# Changes to an antibody against a SnoaL-like protein

The target is a bacterial SnoaL-like domain-containing protein. The site modelled here spans helices and adjoining loops, with a little strand surface.

Target sequence: MHIDAAAFSADWVRAWNEHDVDAVLEHFDDEVVFTSPVALKVAPQTGGVVRGKAALREYWTAALAGIPDLRFTVERVYQGIDTVVIAYRNQNGGLVSEVLRFNDAGLVVEGHGTYAPADTAS

Starting antibody Fv: VH: QVQLVQSGAEVKKPGSSVKVSCKASGYTFTSYYIHWVRQAPGQGLEWMGIIYPKSGLTYYNQRFKGRVTITADESTSTAYMELSSLRSEDTAVYYCARKNKKLGAFDYWGQGTLVTVSS VL: DIVMTQTPLSLSVTPGQPASISCRSSQSLDDGYGKTNLHWYLQKPGQSPQLLIYKVSNRASGVPDRFSGSGSGTDFTLKISRVEAEDVGVYYCMQGFIPLVTFGQGTKLEIK

Here is the predicted structure of the unmutated complex.
Amino acid sequence: MHIDAAAFSADWVRAWNEHDVDAVLEHFDDEVVFTSPVALKVAPQTGGVVRGKAALREYWTAALAGIPDLRFTVERVYQGIDTVVIAYRNQNGGLVSEVLRFNDAGLVVEGHGTYAPADTAS
Amino acid sequence: QVQLVQSGAEVKKPGSSVKVSCKASGYTFTSYYIHWVRQAPGQGLEWMGIIYPKSGLTYYNQRFKGRVTITADESTSTAYMELSSLRSEDTAVYYCARKNKKLGAFDYWGQGTLVTVSS
Amino acid sequence: DIVMTQTPLSLSVTPGQPASISCRSSQSLDDGYGKTNLHWYLQKPGQSPQLLIYKVSNRASGVPDRFSGSGSGTDFTLKISRVEAEDVGVYYCMQGFIPLVTFGQGTKLEIK
């Protein structure tokens, strides 16, 4: 299945900016695995690896409760074979890449939130 | 002119339920989290849970999970907190508060609603 | 759950004298984005709590400059440079860090 990365990312950012976790999760498979450094802080029992849509809903709900000004601005979208990468700025100007792999039904089965190191000089 | 006005005091019997209302005015109701906080007589503040009225997103303190339900009615700009299976230790003043998006703090509080649970 | 511990639990202050209230969290409140969601509220007798200091050191609108906040990590302090009669009440620290909100136990301030 071909994923329209532009259409996906537009709906994804709209849902996040409305703080609508269930609208985001409509894109996700029930058995999704999602990883993020933020999950280490928000849901430490996960070890940063959130398994299943129910657990992901709990994690994202808790994160939004703690970040009432959450707002993402998409800067670039990358289209792969079964993968979309959304590069965006969060409400603090931090650069994040969301890596999303889709199954044949067009649902996200694997996801990774990845963060640019703020203190890394090059 | 942000204002949160809560429903009046209630006296309840153990095992019953109470539903407290919080009517918001002076701002865009659907765009701010509403939190519920309670305070037993002579005690400190205890956080209960939140709602984001636009999406209906809720998150509850696990100490109240299964007994607390928070809802919102966009058409009346009113949030509700319902606490079921009441016990005497639920006697408290119940507050609603708005979380300011920029400050991250509760910038406006309702006047409080005393709920007394006694036989 | 993050536990917030205030000391002292009560203090009695002569008008015009300074006061200091400590708030310690069981975990660092650094959110990894350079923000610390540590806030202070004052609950005057018979009233709802009111915001005093947000994000460690920022005074809320209308709060006199005799109130100041400081700290980082797990240790935070509210200071009143000169206590006045209107400052009577219970002071609460609160963390708004993910995933839940927790309050300190409160510090009752009285005038001698």

All structures and binding outcomes here are computed, not measured. Antibody residues carry the prefix H: (heavy) or L: (light), and unprefixed residues belong to the target. Numbering runs sequentially along each chain.

## H:Y33D

Does H:Y33D disrupt association with the target?

Prediction: Yes, severely. In the starting design, H:Tyr33 of CDR-H1 hydrogen-bonds to His19 and rests against Pro68. With aspartate, no reliable binding pose emerges. A short, charged side chain probably cannot replace the ring's reach and surface. Tyrosine stays.

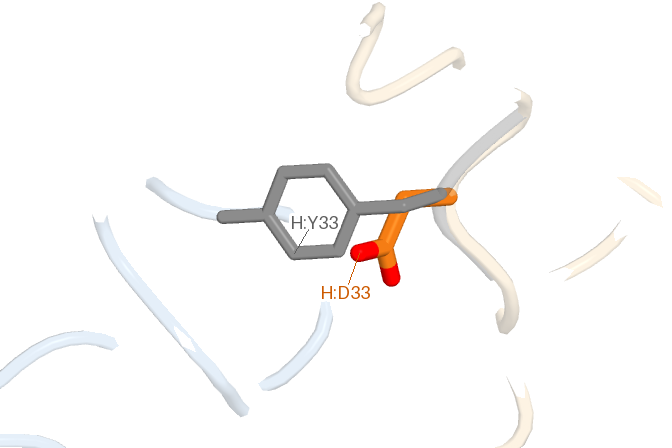
H:Y33D, with the old binder laid onto the new pose, the old side chain gray and the new one orange; target residues, blue elsewhere, are too distant to draw. In every panel, a dashed line is a polar contact in that particular model; a bond that most other predictions lack is treated as absent in the text.

## L:D31Y

Suppose L:D31Y is swapped in. Would that be an upgrade for binding?

Prediction: No, a large downgrade. L:Asp31 of CDR-L1 only grazes Lys41, yet the tyrosine variant cannot be placed confidently on the target. Lost charge attraction or added bulk may matter, but so faint a contact leaves the cause unclear. The change is dropped.

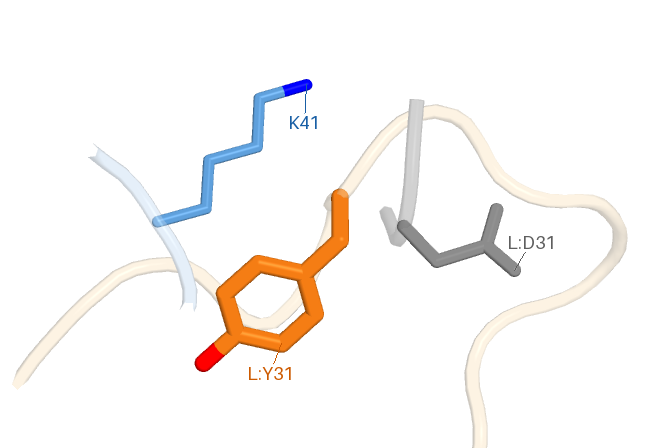
L:D31Y beside the target's Lys41.

## H:S55E

How does H:S55E alter affinity for the target?

Prediction: It probably lowers it greatly. H:Ser55 of CDR-H2 hydrogen-bonds to the His19 backbone and lies against Asp20. The variant has no dependable pose, plausibly because glutamate cannot donate that bond and brings negative charge next to Asp20. Serine is kept.

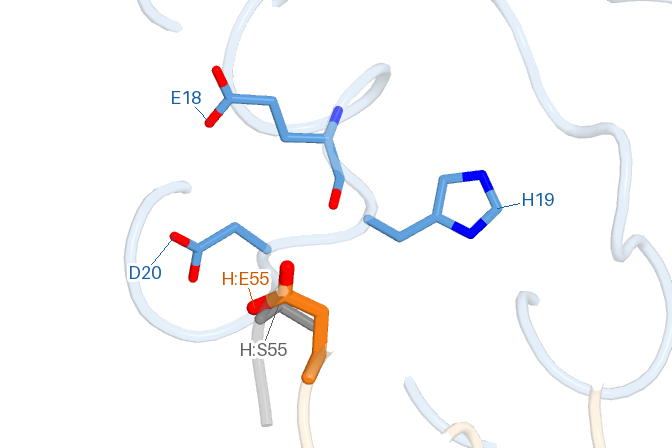
H:S55E with the target's Glu18, His19 and Asp20.

## H:L57T

Is it correct to say that H:L57T outperforms the best design so far in binding?

Prediction: No, it falls far short. H:Leu57 of CDR-H2 nestles against Val21, Thr61 and Leu64. Shorter, more polar threonine likely covers this largely nonpolar patch poorly, and the pose becomes uncertain. Leucine remains.

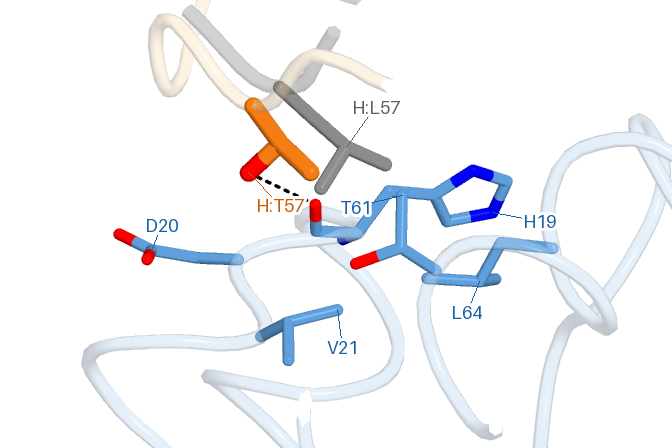
H:L57T near the target's Val21, Thr61 and Leu64.

## L:K35Y

Does L:K35Y favour or disfavour binding?

Prediction: It strongly disfavours binding. L:Lys35 of CDR-L1 forms a salt bridge with Asp69 and a hydrogen bond to Asn92. Neutral tyrosine cannot keep the charge pair, which may explain why no convincing complex is modelled. Lysine stays.

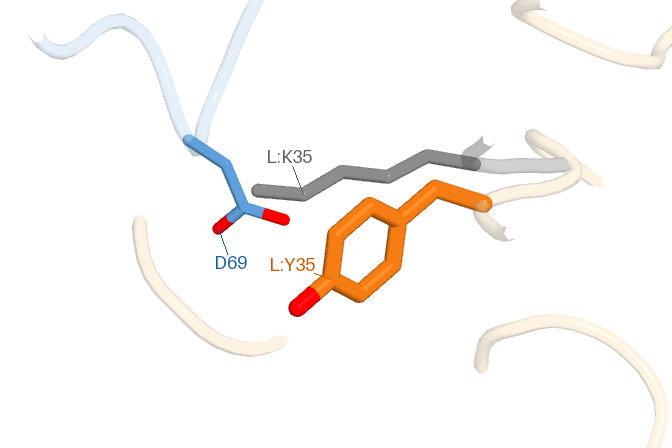
L:K35Y and the target's Asp69, with the old binder laid onto the new pose.

## H:Y33S/H:K99M

In what direction, if any, would H:Y33S/H:K99M move binding?

Prediction: Steeply downward. Both original residues lean on Pro68, while H:Tyr33 hydrogen-bonds to His19 and H:Lys99 of CDR-H3 to the Ala65 backbone. Serine lacks the ring and methionine lacks the amino group. Either loss could account for the unreliable pose, and the starting design remains the best so far.

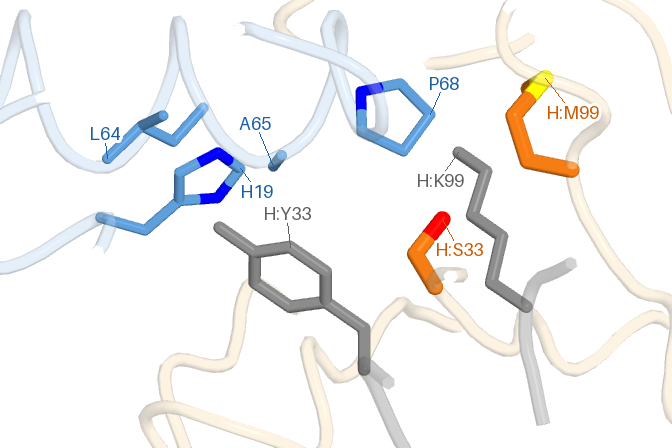
H:Y33S/H:K99M with the target's His19, Leu64, Ala65 and Pro68.

## H:Y32H/L:Y33F

Does H:Y32H/L:Y33F disrupt association with the target?

Prediction: No, association is promoted. Position H:32 in CDR-H1 makes no lasting target contact with either side chain. In CDR-L1, L:Tyr33 only brushes Asn90, Asn92 and Tyr115, whereas phenylalanine settles against Val38. Elsewhere, H:Tyr59 gains contact with Glu58.

Removing the hydroxyl may suit the ring to a nonpolar neighbour, although neither change is tested alone. Both are carried forward.

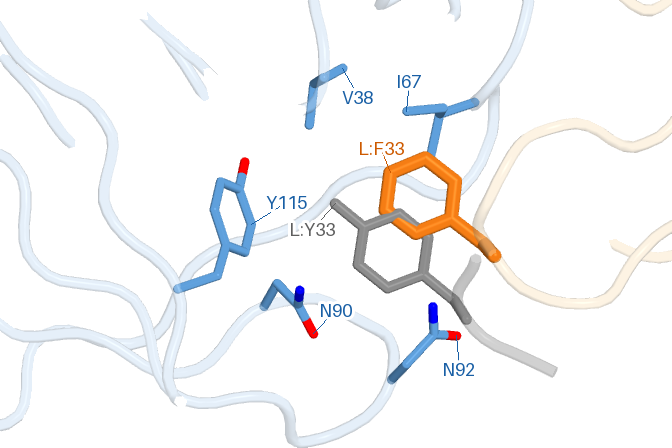
L:Y33F among the target's Val38, Ile67, Asn90, Asn92 and Tyr115.

## L:L100P

Suppose L:L100P is added. Would that be an upgrade for binding?

Prediction: Yes, a large upgrade. Neither leucine nor proline at this CDR-L3 position touches the target consistently. However, neighbouring L:Pro99 now meets Ala65, while H:Leu57 loses contact with Leu64. Proline restricts the backbone and may hold the loop in a shape that fits the target helix. The change joins the best design so far.

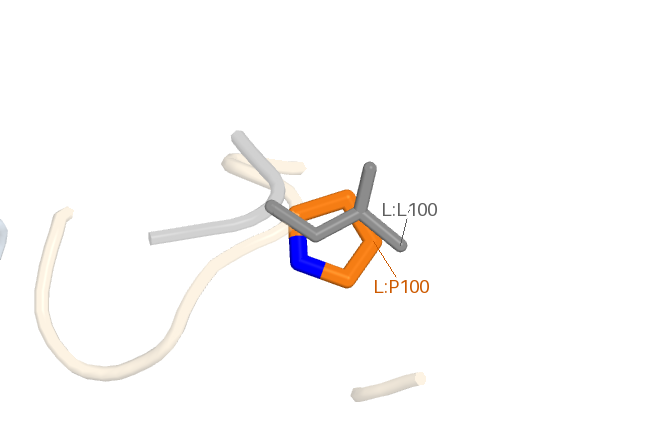
L:L100P, with no target residue near enough to draw.

## H:K101T/L:I98S

How does H:K101T/L:I98S alter affinity?

Prediction: It probably lowers it sharply. H:Lys101 of CDR-H3 lies along Pro68 and Asp69, but threonine reaches only Asp69. L:Ile98 of CDR-L3 sits against Val42, which serine merely skims. Packing also disappears between H:Tyr33 and His19 and between H:Ile50 and Ala65. Reduced nonpolar contact is a plausible cause, though each change's share is unknown. Neither is kept.

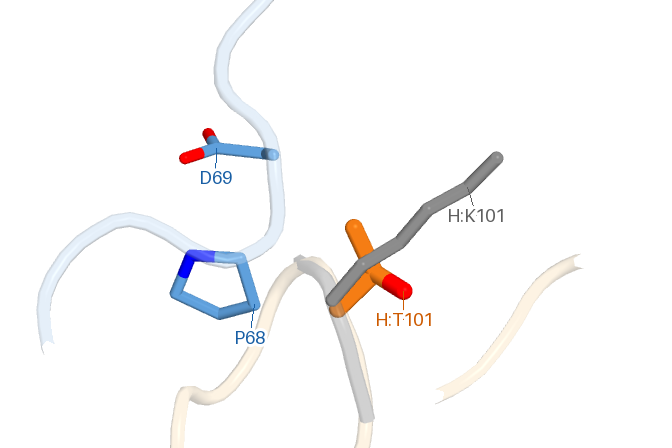
H:K101T beside the target's Pro68 and Asp69.

## L:G96P

Is it correct to say that L:G96P binds better than the best design so far?

Prediction: No, it underperforms by a wide margin. Glycine and proline at this CDR-L3 position both make only glancing contact with Ala65 and Gly66, and a backbone hydrogen bond even appears between L:Asp30 and Lys41. The contacts do not explain the result; perhaps the loop needs a conformation that proline forbids. Glycine stays.

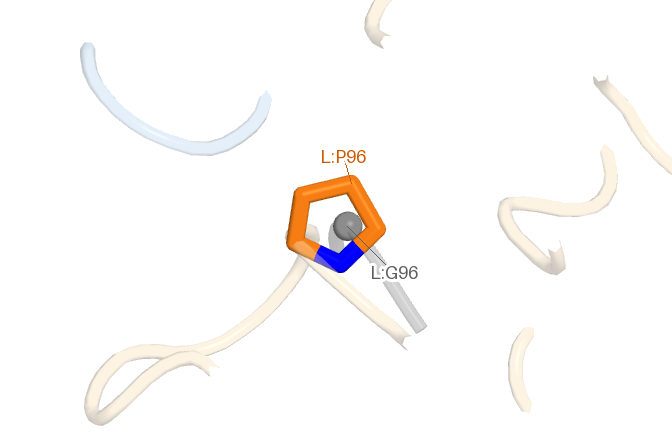
L:G96P, with no target residue within drawing range.

## H:K101I

Does H:K101I favour or disfavour binding?

Prediction: It heavily disfavours binding. Isoleucine keeps the lysine's contact with Pro68 but loses Asp69, and H:Tyr52 parts from Glu18. Like the earlier threonine, isoleucine is branched and uncharged, suggesting that a long, positive side chain suits the surface around Asp69. Lysine is retained.

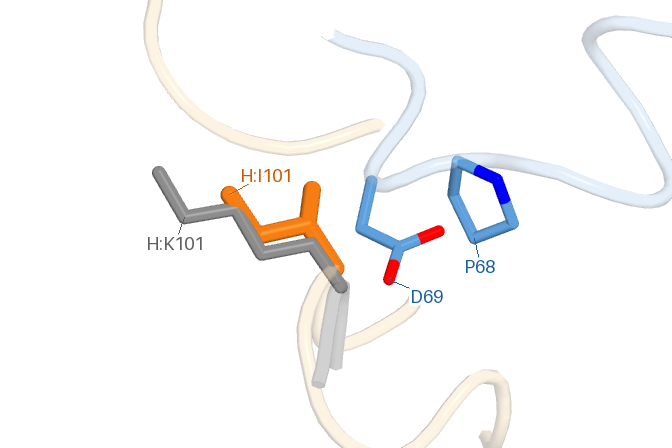
H:K101I beside the target's Pro68 and Asp69.

## H:Y52F/L:F33P

In what direction, if any, would H:Y52F/L:F33P move binding?

Prediction: Downward. H:Tyr52 of CDR-H2 covers Glu18 and His19, whereas phenylalanine keeps only His19. L:Phe33, by now resting on Val38 and Tyr115, gives way to a proline with no persistent contact. A new salt bridge from L:Asp31 to Lys41 apparently fails to offset the lost packing. Either change could be responsible, and both are dropped.

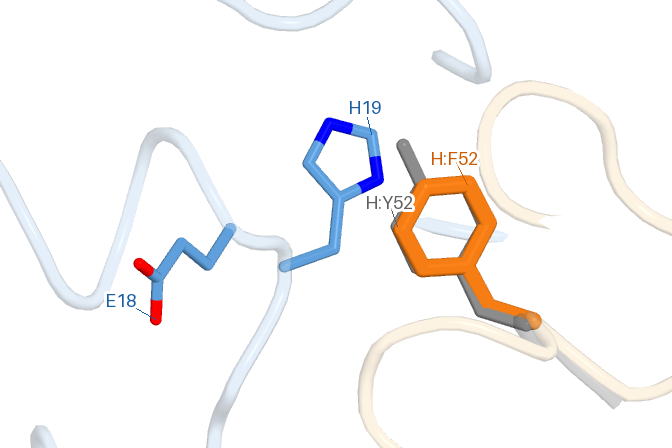
H:Y52F with the target's Glu18 and His19.

## H:K99W

Does H:K99W disrupt association with the target?

Prediction: Yes, severely. H:Lys99 touches Pro68 and donates a hydrogen bond to the Ala65 backbone, while the tryptophan variant yields no trustworthy pose. A bulky, rigid ring probably cannot stand in for a slender chain tipped with an amino group, a tip the earlier methionine also lacks. Lysine stays.

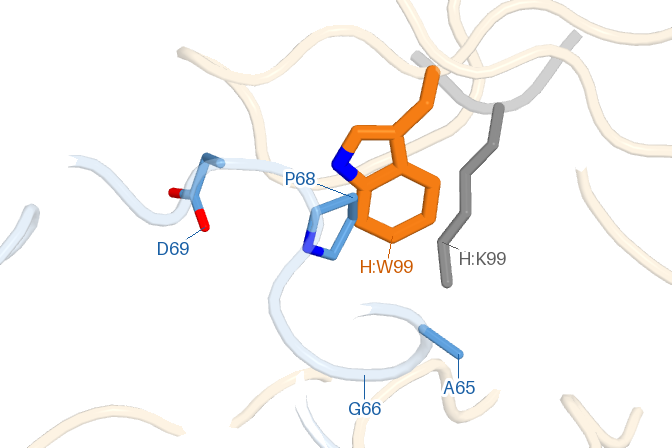
H:K99W near the target's Ala65, Gly66, Pro68 and Asp69.

## H:S55G/L:D30L

Suppose H:S55G/L:D30L is swapped in. Would that be an upgrade for binding?

Prediction: No, a large downgrade. Glycine gives up the serine's hydrogen bond to His19 and its contact with Asp20. Position L:30 in CDR-L1 hardly reaches Lys41 with either side chain. Packing of H:Tyr33 against His19 and of L:Phe33 against Val38 is also lost. The missing hydroxyl would fit the H:S55E result, but L:D30L may contribute. Neither is kept.

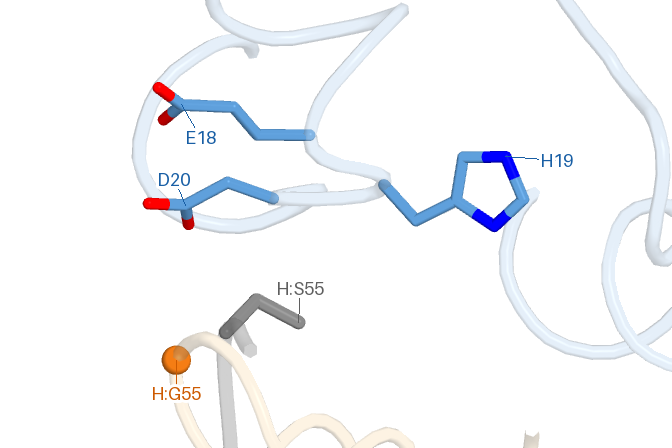
H:S55G with the target's Glu18, His19 and Asp20.

## What the target wants

The best design overall carries H:Y32H/L:Y33F/L:L100P and is predicted to bind far better than the start.

Final sequence: VH: QVQLVQSGAEVKKPGSSVKVSCKASGYTFTSHYIHWVRQAPGQGLEWMGIIYPKSGLTYYNQRFKGRVTITADESTSTAYMELSSLRSEDTAVYYCARKNKKLGAFDYWGQGTLVTVSS VL: DIVMTQTPLSLSVTPGQPASISCRSSQSLDDGFGKTNLHWYLQKPGQSPQLLIYKVSNRASGVPDRFSGSGSGTDFTLKISRVEAEDVGVYYCMQGFIPPVTFGQGTKLEIK

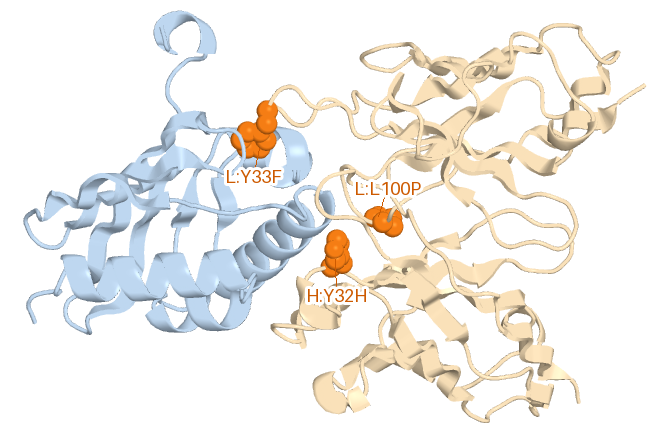
The final complex, with the target pale blue, the binder pale orange and side chains that differ from the start as orange spheres.

Around His19, the predictions favour tyrosines at H:33 and H:52 and a small hydrogen-bond donor at H:55. Along Ala65 to Asp69, they favour long, flexible lysines at H:99 and H:101. Lysine is also preferred over tyrosine at L:35, although its starting contacts are absent from the final interface.

Nonpolar and aromatic side chains supply much of the remaining contact: H:Leu57 on Val21 and Thr61, H:Tyr59 along the helix bearing Thr61, L:Phe33 on Val38 and Tyr115, and L:Ile98 on Val42. In CDR-L3, proline is favoured at L:100 but glycine at L:96, probably for reasons of loop shape.

The predictions argue against acidic residues at H:33 or H:55, tyrosine at L:31, a shorter polar residue at H:57, and bulky or branched replacements for the lysines at H:99 and H:101.